A lysine is the one positive charge in a binding site otherwise made largely of valines, leucines and neutral polar side chains. The target is a Peptidase A2 domain-containing protein from Cyanophyceae, possibly one domain of it.

Target sequence: MPEPVRYAFISNDSAPEELGFRPFLPIVLSTEQHTVSSSGLLDTGATVNVLPYSIGVELGYEWERQTKALNLTGNLAQYEARVVVVQATIAELNPISLVFAWTRATTVPMILGQVNFFMEFNVCFYRSQLQFEISPKAPS

Starting minibinder, 65 residues: RRRLRVRVRGRGSGLARELRRYLERLLEEMERQGYSKEDIKLALRFVATAYELENNERFDVEIEA

Every structure and outcome here is a computed prediction, untested by experiment.

The starting design is the first lead. Its first helix lies along the target loop carrying that lysine, Lys68, while its second reaches target Val48, Leu72, Val99 and Val115.

## Variant 1

Should Leu42 to Thr be adopted, the target is predicted to be held more weakly. Leucine, on the second helix, rests against target Ser97 and Val99; with threonine, no reliable complex emerges. The shorter, more polar side chain probably covers this patch poorly.

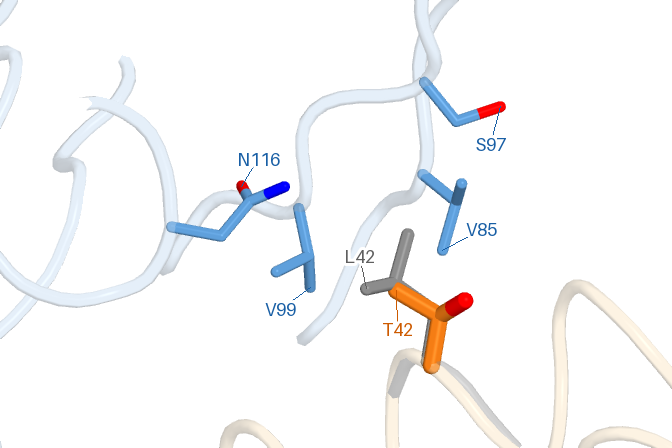
Leu42 to Thr, overlaid on the earlier pose near target Ser97 and Val99, with the old side chain gray, the new orange and target residues blue. Dashes in these pictures mark polar contacts in a single prediction; only those that persist from model to model count as bonds in the text.

## Variant 2

Tyr22 to Glu with Glu29 to Asp appears inconsequential for predicted binding. On the first helix, Glu22 still touches target Leu70, and Asp29 adds a hydrogen bond to its existing contact with target Thr67. Neither is kept.

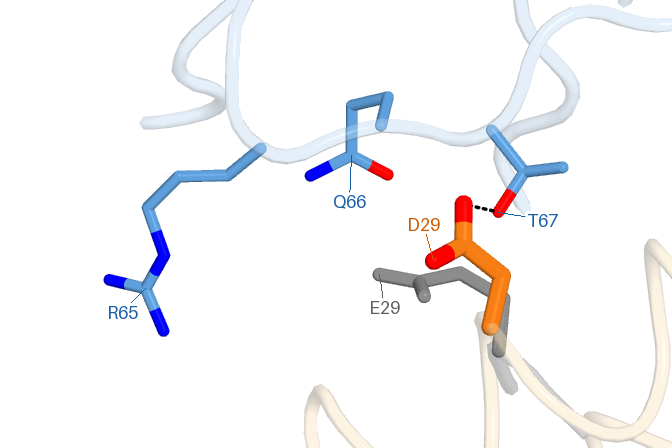
Glu29 to Asp beside target Gln66 and Thr67.

## Variant 3

The binder is changed by Leu26 to Gln, and what follows for modelled binding is impairment. Leucine lies against target Thr67, whereas the glutamine variant cannot be placed with confidence. This first-helix position seems to prefer a nonpolar side chain.

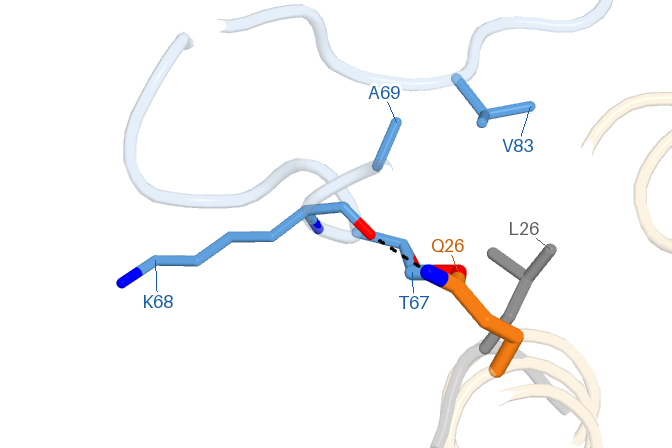
Leu26 to Gln near target Thr67 and Lys68.

## Variant 4

With Glu54 to Asn, the target is expected to be held about equally tightly. The second-helix glutamate only grazes target Thr47 and Leu72. Asparagine meets target Asn71, but binder Glu29 loses target Thr67, perhaps an even trade. The lead stands.

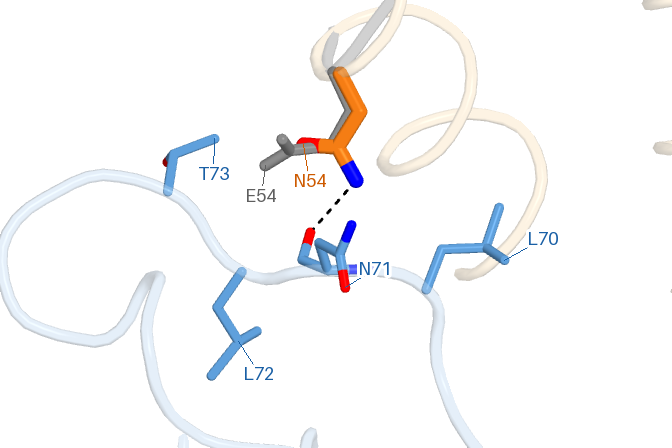
Glu54 to Asn by target Asn71, with the old binder overlaid on the new pose.

## Variant 5

Gln33 to Met with Phe46 to Tyr appears detrimental to predicted binding. In the lead, Gln33 hydrogen-bonds to the backbone of target Arg65, and Phe46 sits among target Val48, Leu72, Val99, Phe100, Ala101 and Val115. The variant has no dependable pose. Losing the bond or burying a hydroxyl could each be responsible.

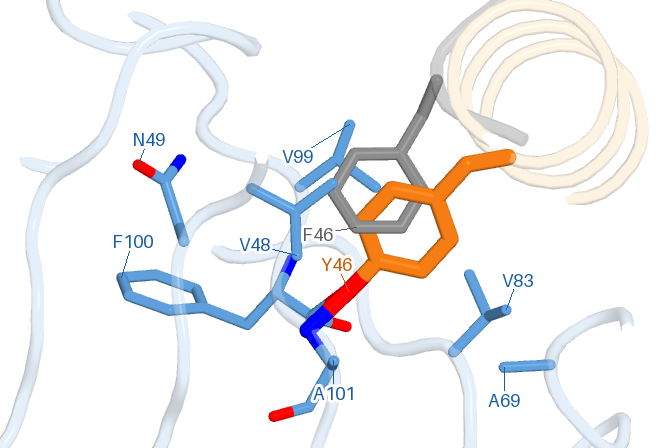
Phe46 to Tyr among target Val48, Val99 and Ala101.

## Variant 6

Ala50 to Val brings a predicted enhancement of binding. This second-helix position trades target Leu72 for Leu70, and the added bulk plausibly fits the leucine-rich loop better. Although binder Glu29 and Gln33 lose their holds on target Thr67 and Arg65, this becomes the current lead.

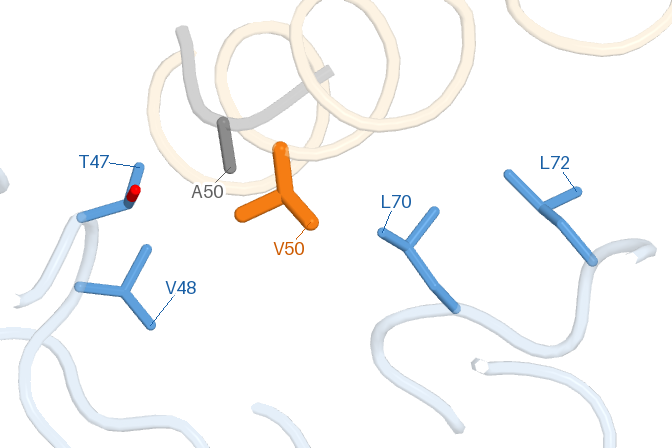
Ala50 to Val near target Leu70 and Leu72.

## Variant 7

Should Leu26 to Phe and Gln33 to Arg be adopted, the modelled hold is far weaker. In the lead, Leu26 contacts target Thr67 and Gln33 only brushes target Arg65; the variant finds no convincing pose. Two arginines might repel, but the pair cannot be disentangled here.

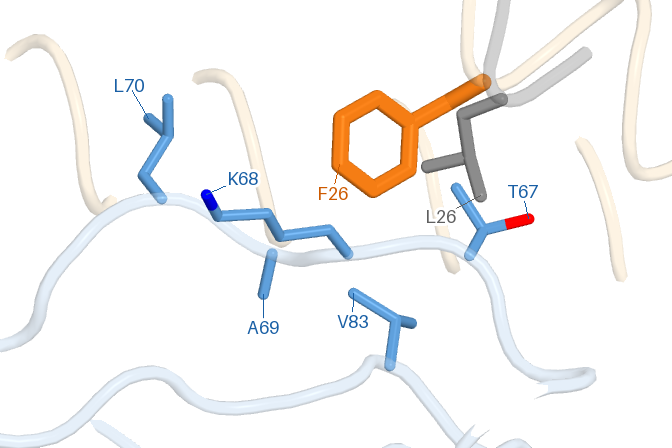
Leu26 to Phe near target Thr67 and Val83.

## Variant 8

Leu42 to Ala appears strongly detrimental to predicted binding. The lead's leucine spans target Ser97, Leu98, Val99 and Asn116. A methyl group presumably cannot fill that space, and the docking becomes uncertain.

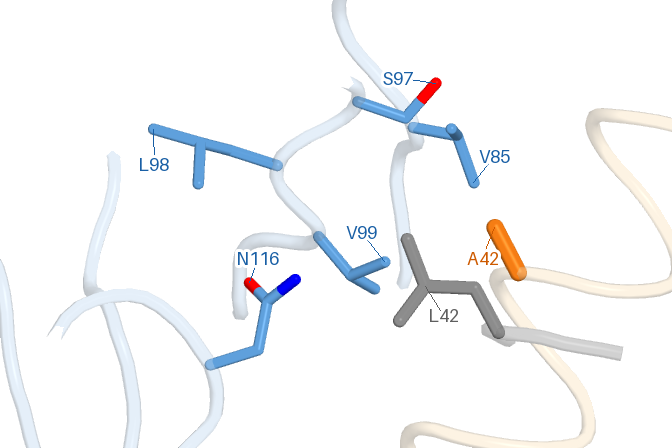
Leu42 to Ala facing target Ser97, Val99 and Asn116.

## Variant 9

The binder is changed by Leu42 to Gly, with severe impairment of computed binding. Again no trustworthy complex forms. Glycine offers no side chain to the same target patch and may also loosen the helix.

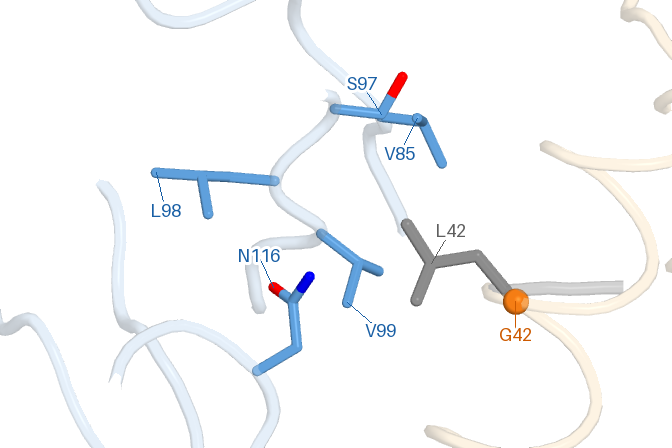
Leu42 to Gly, overlaid on the earlier pose by target Leu98 and Val99.

## Variant 10

With Tyr22 to Glu and Phe46 to Val, the target is predicted to be held more tightly. Glu22 merely skims target Ala69, giving up tyrosine's backbone hydrogen bonds to target Lys68 and Ala69 and its contact with Leu70. Val46 keeps target Val99 and Val115, adds Asn116, and leaves Val48, Phe100 and Ala101.

The pose shifts: binder Leu26, Glu29 and Tyr35 gain target Val83, Thr67 and Val85 respectively, while binder Leu42 loses Asn116. Removing two rings may let the helices settle better, though neither substitution can be credited alone. Both enter the current lead.

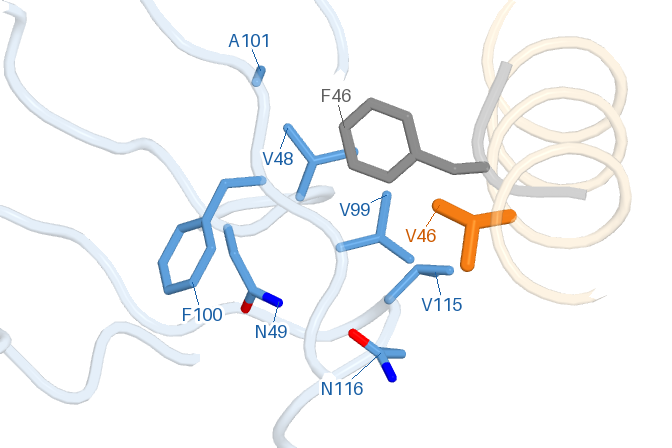
Phe46 to Val beside target Val99, Val115 and Asn116.

## Variant 11

Leu42 to Met with Leu53 to Glu appears beneficial to modelled binding. Met42 keeps target Val99 and exchanges Ser97 for Asn116 and Met119, as suits a long, flexible nonpolar chain. Further along the helix, Glu53 hydrogen-bonds to target Thr47, which leucine hardly reached.

The pose moves again, and target Lys68 gains a salt bridge from binder Glu22 and contacts from binder Leu26 and Val47. Binder Leu26, Glu29 and Val46 release target Val83, Thr67 and Asn116 respectively. The pair shares the credit and is carried forward.

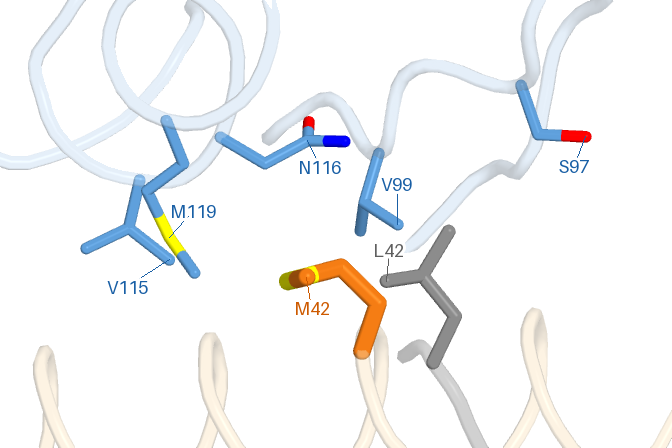
Leu42 to Met near target Val99, Asn116 and Met119.

## Variant 12

The binder is changed by Ala43 to Ser and Glu54 to Asp, and predicted binding is badly impaired. Ser43, like alanine, sits loosely by target Val83 and Val99. Asp54 lacks the hydrogen bond that Glu54 now makes to target Asn71, and the three binder contacts with target Lys68 disappear. A hydroxyl beside valines or a shortened acid could be the cause.

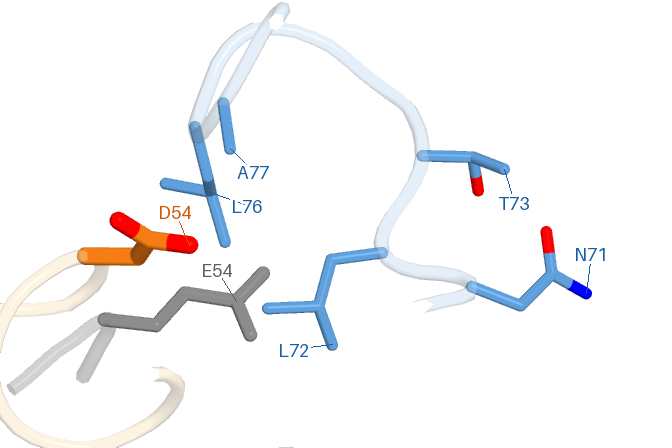
Glu54 to Asp near target Asn71 and Leu72.

## Variant 13

Should Glu53 to His be adopted, a much weaker hold is expected. The hydrogen bond to target Thr47 goes, and histidine lands on target Val85 in a shifted pose. The salt bridge to target Lys68 and the contact with Met119 also vanish, suggesting that Glu53 helps set the binder's position.

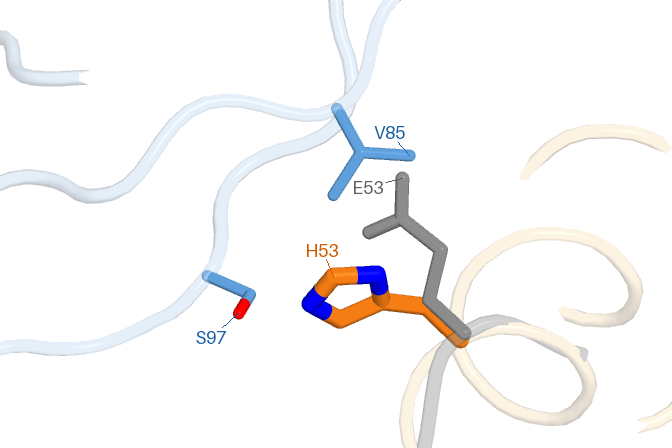
Glu53 to His near target Val85 and Ser97, with the old binder overlaid on the new pose.

## Variant 14

Thr49 to Ala appears highly detrimental to computed binding. The second-helix threonine leans on target Thr47, and with alanine the placement is unreliable. This one contact does not readily explain so large a loss.

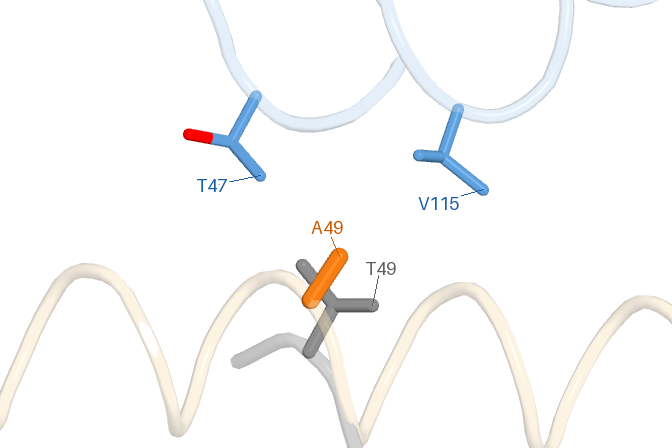
Thr49 to Ala by target Thr47 and Val115.

## Variant 15

Ala43 to Met with Glu53 to Arg brings a large predicted impairment. No credible pose remains. Methionine may crowd target Val83 and Val99, which alanine just skirts, while arginine removes the carboxylate that bonds to target Thr47. Either could suffice.

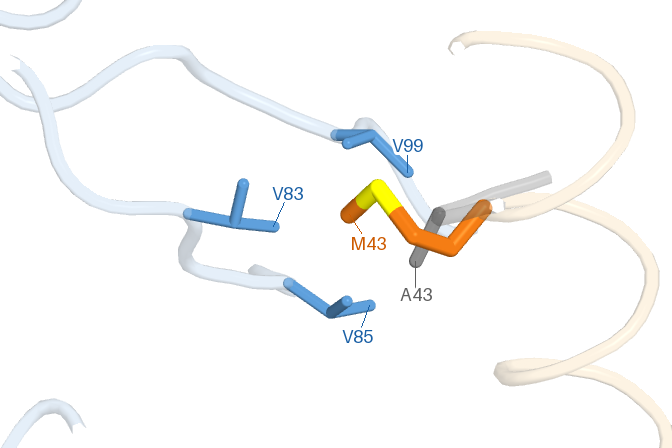
Ala43 to Met facing target Val83, Val85 and Val99.

## Variant 16

With Glu22 to Gln and Met42 to Glu, the target is predicted to be held far more weakly. The complex is no longer well defined. Glutamine cannot keep the salt bridge to target Lys68, and glutamate brings charge to where methionine covered target Val99 and Met119. Their separate costs are unknown.

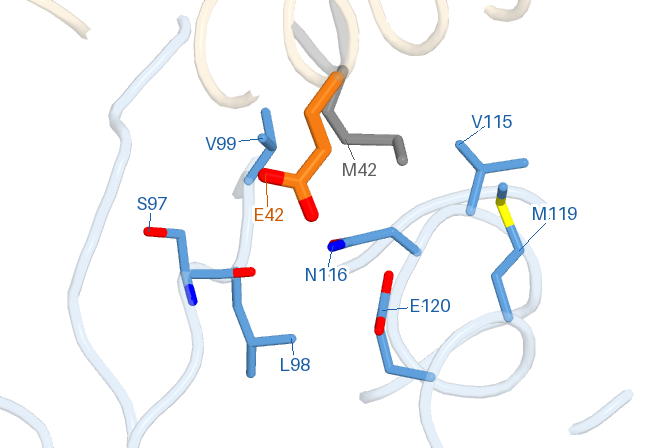
Met42 to Glu, overlaid on the earlier pose near target Val99, Met119 and Glu120.

## Variant 17

Leu26 to Phe appears beneficial to predicted binding. The ring keeps leucine's contact with target Lys68 and also reaches Val83, probably bridging the two, while binder Ala43 closes onto target Val99. This becomes the current lead. The same substitution fared badly in variant 7, perhaps because of Arg33 or the earlier pose.

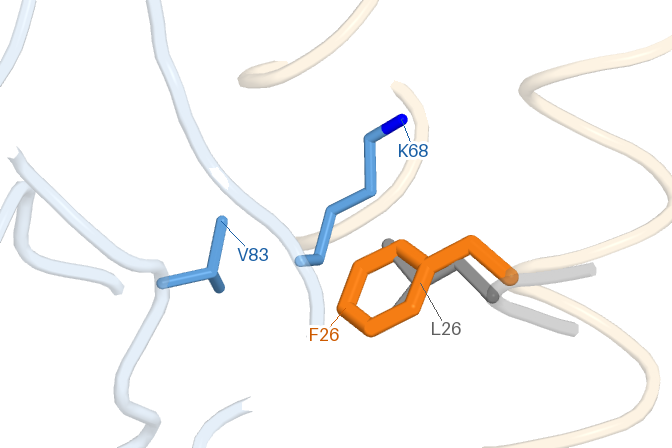
Leu26 to Phe beside target Lys68 and Val83.

## Variant 18

The binder is changed by Tyr35 to Phe, with no net effect on modelled binding. From the loop between the helices, either ring rests on target Val85, so the hydroxyl seems dispensable. The lead retains tyrosine.

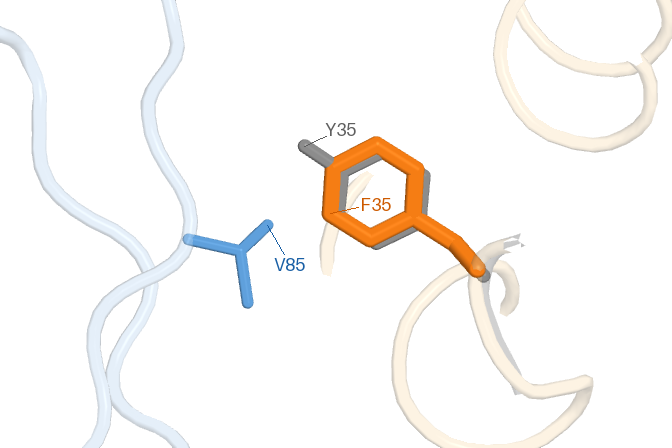
Tyr35 to Phe next to target Val85.

## Variant 19

Should Arg2 to Pro be adopted, the expected hold is about the same. Neither residue, near the binder's N terminus, makes lasting contact with the target. The substitution is not kept.

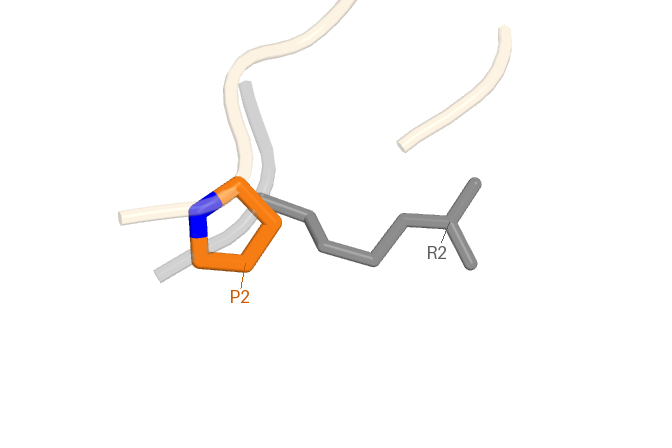
Arg2 to Pro, with no target residue close enough to draw.

## The resulting design

Variant 17 is the best overall, with a confidently modelled interface and far better predicted binding than the start. It carries Tyr22 to Glu, Leu26 to Phe, Leu42 to Met, Phe46 to Val, Ala50 to Val and Leu53 to Glu.

Final sequence: RRRLRVRVRGRGSGLARELRRELERFLEEMERQGYSKEDIKMALRVVATVYEEENNERFDVEIEA

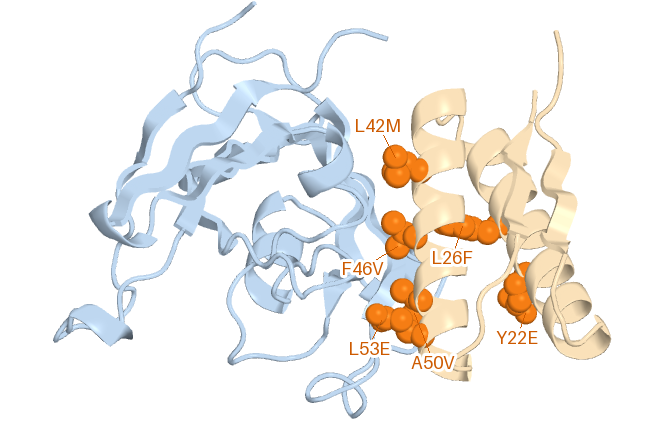
The final complex, with the target pale blue, the binder pale orange and substituted side chains as orange spheres.

## What this target wants

The predictions favor a nonpolar center on the binder's second helix. Position 42 needs a sizable hydrophobic side chain, here methionine against target Val99, Asn116 and Met119. Compact valines at 46, 47 and 50 together cover target Val48, Leu70, Leu72, Val99 and Val115, with Ala43 beside Val99. Aromatic rings suit binder position 26, against target Lys68 and Val83, and position 35, against Val85.

Around this center, the models favor acids: binder Glu22 for target Lys68, Glu53 for Thr47 and Glu54 for Asn71. Binder Asp39 hydrogen-bonds to target Ser97, though it was never varied.

The predictions argue against small or polar residues at binder position 42, glutamine at 26, alanine at 49 and histidine at 53. Serine or methionine at 43, tyrosine at 46, arginine at 53, aspartate at 54, glutamine at 22 and replacements of Gln33 are suspect, but were tried only in pairs.